Scientist: The target is the TrpR-like protein YerC/YecD from Clostridia, with this sequence: MTKERFPDSAMRTLFAAILALETEAECQAFFTDLCTMSELKSLSQRLMVAALLRQQRTYGEITEATGVSAATISRVSRAMNYGEEGYQLILDRLVGCEVEKDAEIK

The starting nanobody, numbered sequentially like the target, is: QVQLQESGGGLVQAGGSLRLSCAASGTTSSIFNMGWYRQAPGKERELVAGIWNFGAPFYADSVKSRFTISRDNAKNTVYLQMNSLKPEDTAVYYCAAVSSEYRLTTYWGQGTQVTVSS

Computed backbone of the complex, before any changes:
């Protein structure tokens, strides 16, 4: 059986580059070079939408607060409900609340 | 570096109210959320409420309808209005500010005691 390889070497290089960033100034420099301004705005809007959805804001409230389309909100919602839990992971870290459970071996 | 100054704790009867304040000073331009955690004796520190730099609040489920967080951007100060207090709200309340100036760093206040008697 052959499985498709994910992430590929180029994707892993991108992840390593992101992990190498240490300051907000470095993030701004790298993402400004890497992205168009439209792309960077779209990425930041999706994260803001995820934060608002986690606080159970309605689509109407989110649209009013952010100006993003219902299609964008729906895409973020699907990722939060059916994706890899990446939004939840990062939003928890951004609020400074990381709780490691001690697992008892049973 | 960020310094946090808390005030407003104390002793109150069940059903009462308190308002906590936390003022941030130092390198505050990179703070992207501020809020409150609490720790009761023998328990882990837990999130109570916070507010993102873009203005959206977030709450622990246990306090959502009773507590309100707000922010005065001009003063870099957050306030926690605590209504309908219960004995289980008794804890040390810590102000926290999360900064991205150099990697993700959380700054903590010294804590203020809130005691709710029945």
């Amino acid at each position: 059986m052959t499985k498709e390889r994910f992430p590929d070497s180029a994707m892993r290089t991108l992840f390593a580059a992101i992990l190498a960033l240490e300051t907000e100034a470095e993030c701004q420099a790298f993402f400004t070079d890497l992205c168009t301004m439209s792309e960077l705005k779209s990425l930041s809007q999706r994260l803001m939408v995820a934060a608002l959805l986690r606080q159970q804001r309605t689509y109407g409230e989110i649209t009013e607060a952010t100006g993003v389309s219902a299609a964008t909100i729906s895409r973020v919602s699907r990722a939060m409900n059916y994706g890899e839990e990446g939004y939840q992971l990062i939003l928890d870290r951004l609020v400074g609340c990381e709780v490691e459970k001690d697992a008892e071996i049973k | 570096q960020v310094q946090l100054q808390e005030s407003g704790g104390g002793l109150v009867q069940a059903g009462g109210s308190l308002r906590l304040s936390c003022a941030a000073s130092g390198t505050t331009s990179s703070i992207f959320n501020m809020g409150w955690y609490r720790q009761a004796p023998g328990k882990e520190r837990e999130l109570v409420a916070g507010i993102w730099n873009f203005g959206a609040p977030f709450y622990a489920d246990s306090v959502k309808s009773r507590f309100t967080i707000s922010r005065d951007n001009a003063k870099n100060t957050v306030y926690l209005q605590m209504n309908s207090l219960k004995p289980e709200d008794t804890a040390v309340y810590y102000c926290a500010a999360v900064s991205s100036e150099y990697r993700l760093t959380t700054y903590w206040g010294q804590g203020t005691q809130v005691t709710v008697s029945s």

Colleague: Every structure and binding outcome here comes from prediction, and nothing has been measured.

Scientist: What does E101Y, in the nanobody's CDR3, do?

Colleague: It is predicted to improve binding. Glu101 only grazes the target's Glu22, Thr23 and Glu24, and Tyr101 is just as loosely placed by Thr23 and Glu24, so the contacts don't explain the gain. Removing a negative charge near those glutamates may ease repulsion. Tyr101 is carried forward.

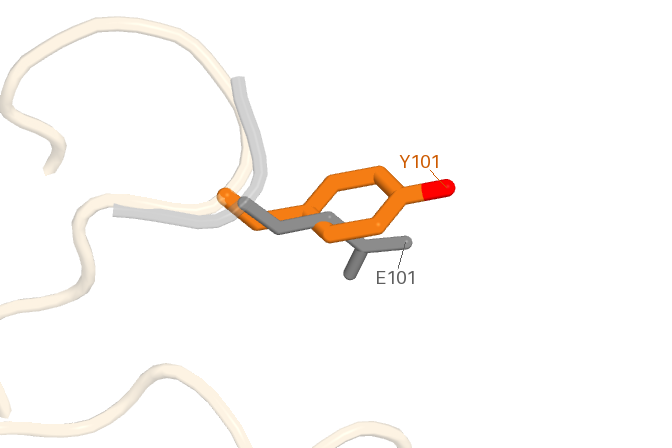
E101Y, with no target residue near enough to draw; close-ups show old side chains in gray, new ones in orange and target residues in blue. The close-ups each come from a single predicted structure, whose polar contacts are dashed; a bond that most other predictions lack is treated as absent in the text.

Scientist: What about N33L/Y101E, changing CDR1 and putting the glutamate back?

Colleague: The pair is predicted to be very harmful. Asn33 hydrogen-bonds to the backbone of the target's Leu94, which a leucine side chain cannot do, and the variant has no reliable bound arrangement. Both substitutions may contribute, but the starting design docks with Glu101, which casts suspicion on Leu33. Neither is kept.

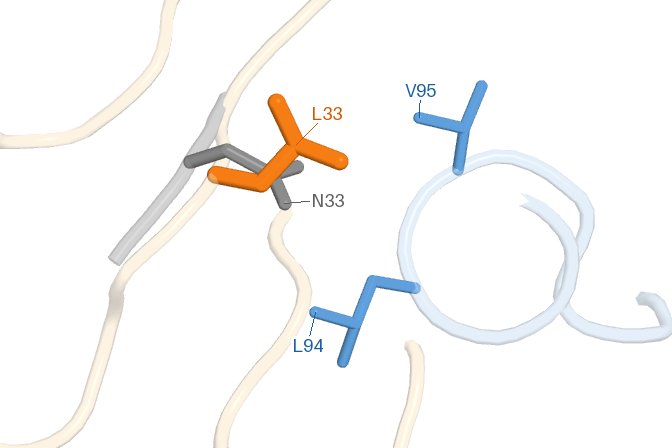
The N33L substitution, with the target's Leu94 and Val95.

Scientist: How does F54L in CDR2 fare?

Colleague: The modelled interaction gets much weaker. Phe54 rests against Met48 in a target helix, whereas with Leu54 the nanobody cannot be placed with confidence. Leucine is hydrophobic too, so the ring's size or flat face may be what counts.

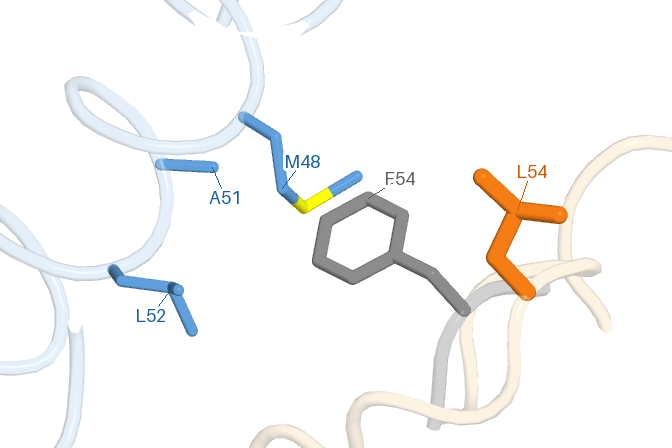
F54L beside the target's Met48, Ala51 and Leu52.

Scientist: And if CDR3 takes Y102H?

Colleague: That is predicted to diminish binding. Both Tyr102 and His102 lie against the target's Thr23, so no lost contact accounts for it. Perhaps the smaller, more polar ring covers that loop less well. Tyr102 stays.

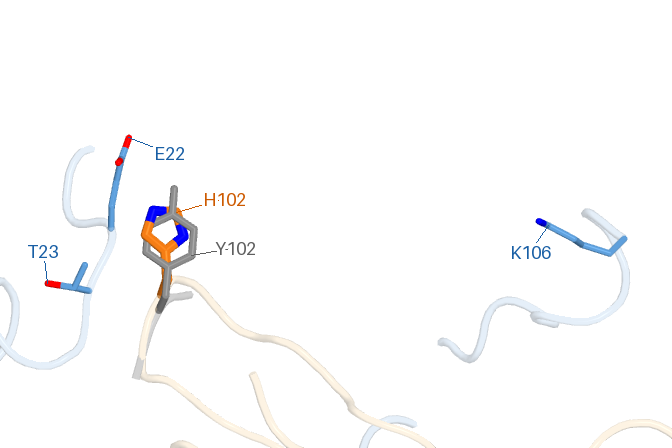
Y102H with the target's Glu22, Thr23 and Lys106.

Scientist: What happens with N33Y in CDR1?

Colleague: It is predicted to impair binding. Tyr33 leans on the target's Val95 but gives up the hydrogen bond to the Leu94 backbone. The bond from the nanobody's Tyr59 backbone to the target's Gln55 also disappears. As with leucine, this suggests that added bulk is a poor trade for asparagine's short polar side chain.

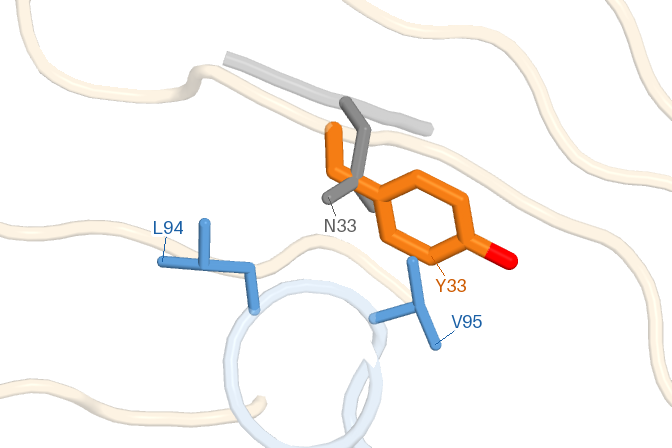
N33Y next to the target's Leu94 and Val95.

Scientist: The next step is F58Y/V98E, in CDR2 and CDR3. What comes of it?

Colleague: Together they are predicted to diminish binding sharply. Beforehand, Phe58 sits against the target's Gln55 and Val95, while Val98 just brushes its Leu94 and Val95. Afterwards, no dependable complex emerges. An extra hydroxyl might crowd the first spot, or a negative charge might be unwelcome at the second, but the effects can't be separated. Both are dropped.

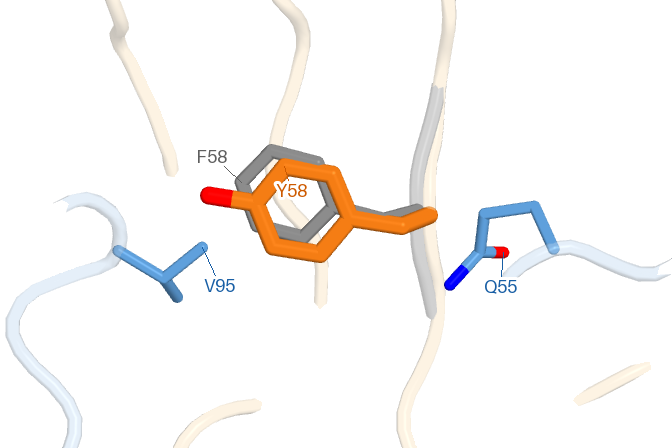
F58Y, with the variant overlaid on the earlier design's pose, near the target's Gln55 and Val95.

Scientist: What is the effect of S30M in CDR1?

Colleague: The modelled interaction gets weaker. Ser30 hydrogen-bonds to the target's Glu24, and Met30 merely rests against it. A flexible, nonpolar side chain probably offers that carboxylate too little in exchange.

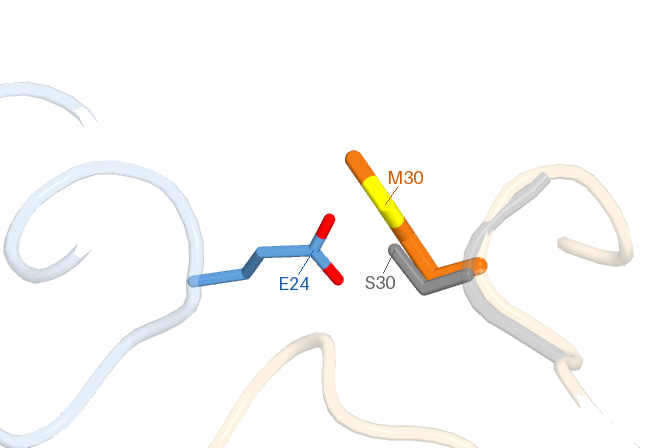
S30M alongside the target's Glu24.

Scientist: How about L104E in CDR3?

Colleague: That substitution is predicted to be highly harmful. Leu104 nestles against the target's Arg93 and Leu94, and with Glu104 no convincing pose is found. Glutamate might look like a partner for the arginine, but this spot seems to favor nonpolar contact with the leucine and the arginine's hydrocarbon stem.

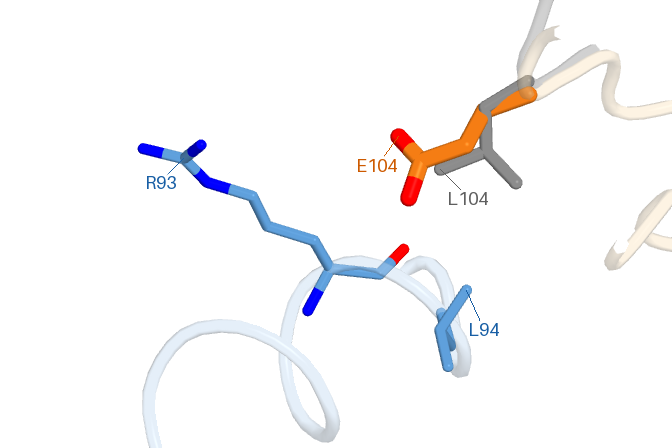
L104E, with the variant superimposed on the earlier design's pose, by the target's Arg93 and Leu94.

Scientist: What does F58S do in CDR2?

Colleague: It is predicted to impair binding. Ser58 still meets the target's Gln55 but no longer reaches its Val95. Hydrogen bonds go elsewhere too, from the nanobody's Asn33 to the target's Leu94 backbone and from the nanobody's Tyr59 backbone to Gln55. The phenyl ring may help seat the surrounding interface, and it stays.

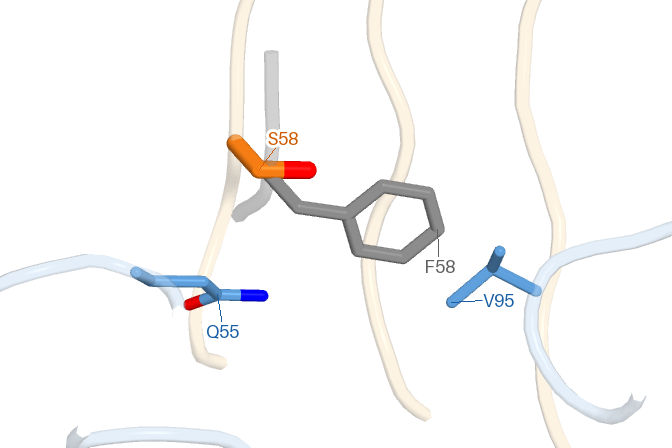
F58S with the target's Gln55 and Val95.

Scientist: And S30Y in CDR1?

Colleague: It is predicted to be harmless, with no clear gain either. Like methionine, Tyr30 replaces the hydrogen bond to the target's Glu24 with simple packing, so that bond is apparently dispensable. The broader ring may compensate better, though the contacts don't show why the two differ. The best design so far keeps Ser30.

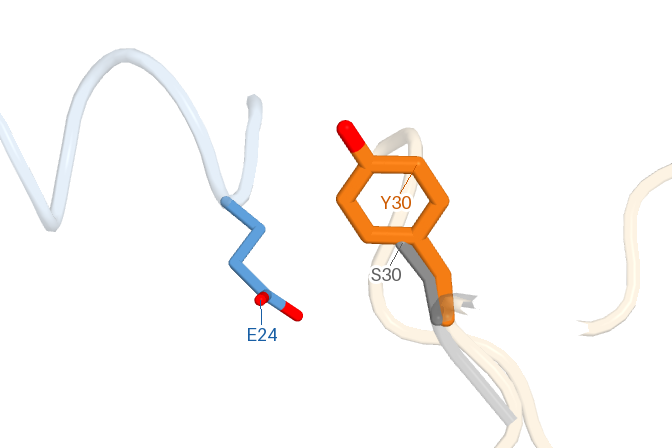
S30Y beside the target's Glu24.

Scientist: What about V98R/R103K, both in CDR3?

Colleague: This step is predicted to boost binding. Where Val98 hardly reaches the target, Arg98 hydrogen-bonds to its Leu94 backbone and lies against its Val95 and Gly96. Lys103 keeps the packing and backbone pairing that Arg103 has with the target's Glu22, but loses the salt bridge. The nanobody's Tyr101 also gains a backbone-to-backbone bond with the target's Glu24.

Arginine's long reach and hydrogen-bond donors plausibly suit the end of that target helix, but neither substitution can take the credit alone. Both join the best design so far.

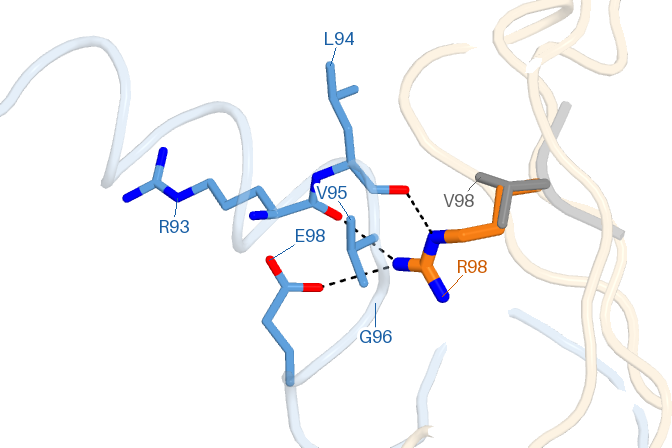
V98R with the target's Arg93, Leu94, Val95, Gly96 and Glu98.

Scientist: What if that position then takes R98L?

Colleague: The modelled interaction gets weaker. Leu98 loses the hydrogen bond and the close packing, and only skims the target's Arg93, Leu94 and Gly96. That supports a role for a long side chain able to donate to backbone carbonyls, so Arg98 remains.

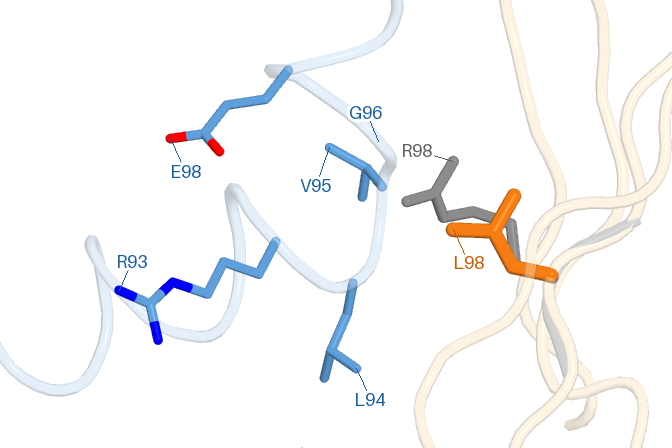
R98L with the target's Arg93, Leu94, Val95, Gly96 and Glu98.

Scientist: How does F54V in CDR2 turn out?

Colleague: It is predicted to be harmful. Val54 still touches the target's Met48, and the nanobody's Trp52 now meets that methionine too. Even so, a small branched side chain probably covers the helix less well than the ring of Phe54, which is retained.

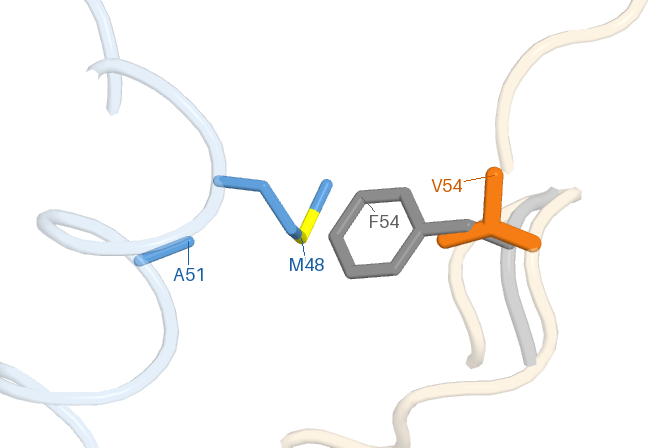
F54V near the target's Met48 and Ala51.

Scientist: What does Y59L change in CDR2?

Colleague: The modelled interaction stays about the same. Tyr59 and Leu59 both hydrogen-bond to the target's Gln55 through their own backbone, which likely explains why the side chain matters little. The substitution isn't carried forward.

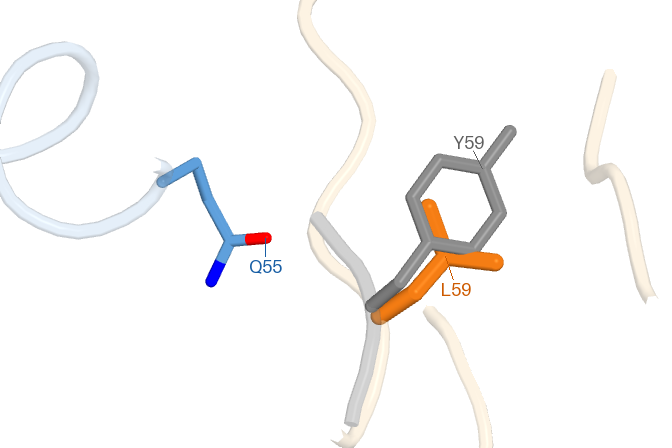
Y59L beside the target's Gln55.

Scientist: And T106S in CDR3?

Colleague: It is predicted to be helpful. Neither Thr106 nor Ser106 makes a lasting contact with the target, so the contacts offer no explanation. Losing a methyl group might let the loop settle differently, but that is a guess. Ser106 goes into the best design so far.

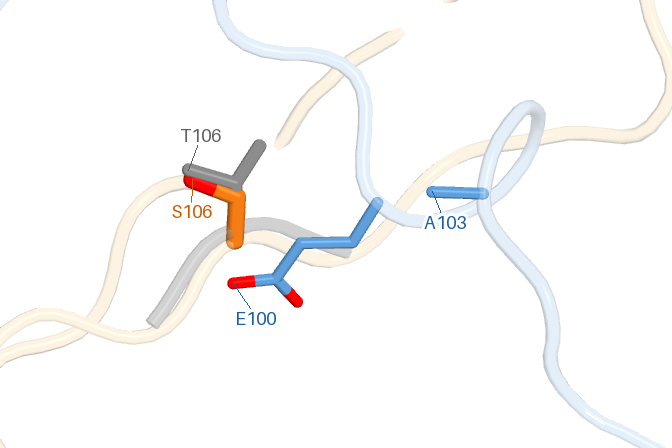
T106S with the target's Glu100 and Ala103.

Scientist: What happens with F54I in CDR2?

Colleague: Binding is predicted to diminish. Ile54 keeps contact with the target's Met48, and the nanobody's Trp52 again picks up that residue. Leucine, valine and isoleucine all fall short of Phe54, which suggests a preference for the aromatic ring. The contacts don't reveal why leucine, tried in an earlier design, fares worst.

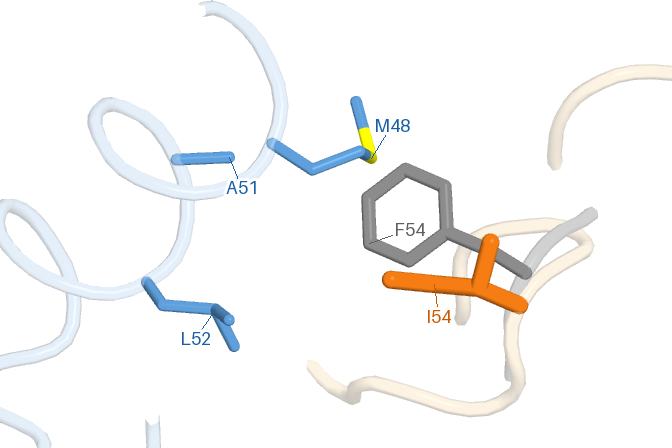
F54I with the target's Met48, Ala51 and Leu52.

Scientist: Which design comes out best overall?

Colleague: The one carrying V98R/E101Y/R103K/T106S. It is predicted to bind far better than the starting design, though its modelled interface is only moderately confident. Its sequence is: QVQLQESGGGLVQAGGSLRLSCAASGTTSSIFNMGWYRQAPGKERELVAGIWNFGAPFYADSVKSRFTISRDNAKNTVYLQMNSLKPEDTAVYYCAARSSYYKLTSYWGQGTQVTVSS

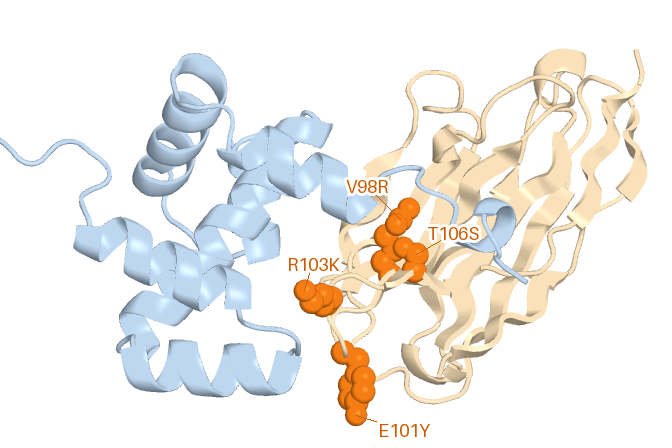
The whole final complex, with the target in pale blue, the nanobody in pale orange and side chains that differ from the start as orange spheres.

Scientist: So what does this target want from a binder?

Colleague: The predictions favor aromatic cover for its helical surface. The nanobody's Trp52 lies across the target's Ala51, Leu91, Leu94 and Val95, Phe32 meets Leu94, Phe54 covers Met48, and Phe58 rests on Gln55 and Val95. Of these, only positions 54 and 58 are varied, and phenylalanine does best at both.

They also favor hydrogen bonds to the target's backbone where that helix ends. The nanobody's short, polar Asn33 reaches Leu94, its framework Tyr37 reaches Val95, and its long Arg98 reaches Gly96 in the final model, having shifted from Leu94.

At the target's acidic Glu22 to Glu24 stretch, CDR3 pairs backbone to backbone through Ser100, Tyr101 and Lys103. Tyrosine is preferred to glutamate at nanobody position 101 and to histidine at 102. Serine is favored at 106 for unclear reasons, while 59 tolerates leucine and 30 tolerates tyrosine.

The predictions argue against aliphatic side chains at nanobody position 54, serine at 58, leucine or tyrosine at 33, leucine in place of Arg98, and methionine at 30. They also strongly disfavor glutamate in place of Leu104, even though that leucine is not among the final model's steady contacts.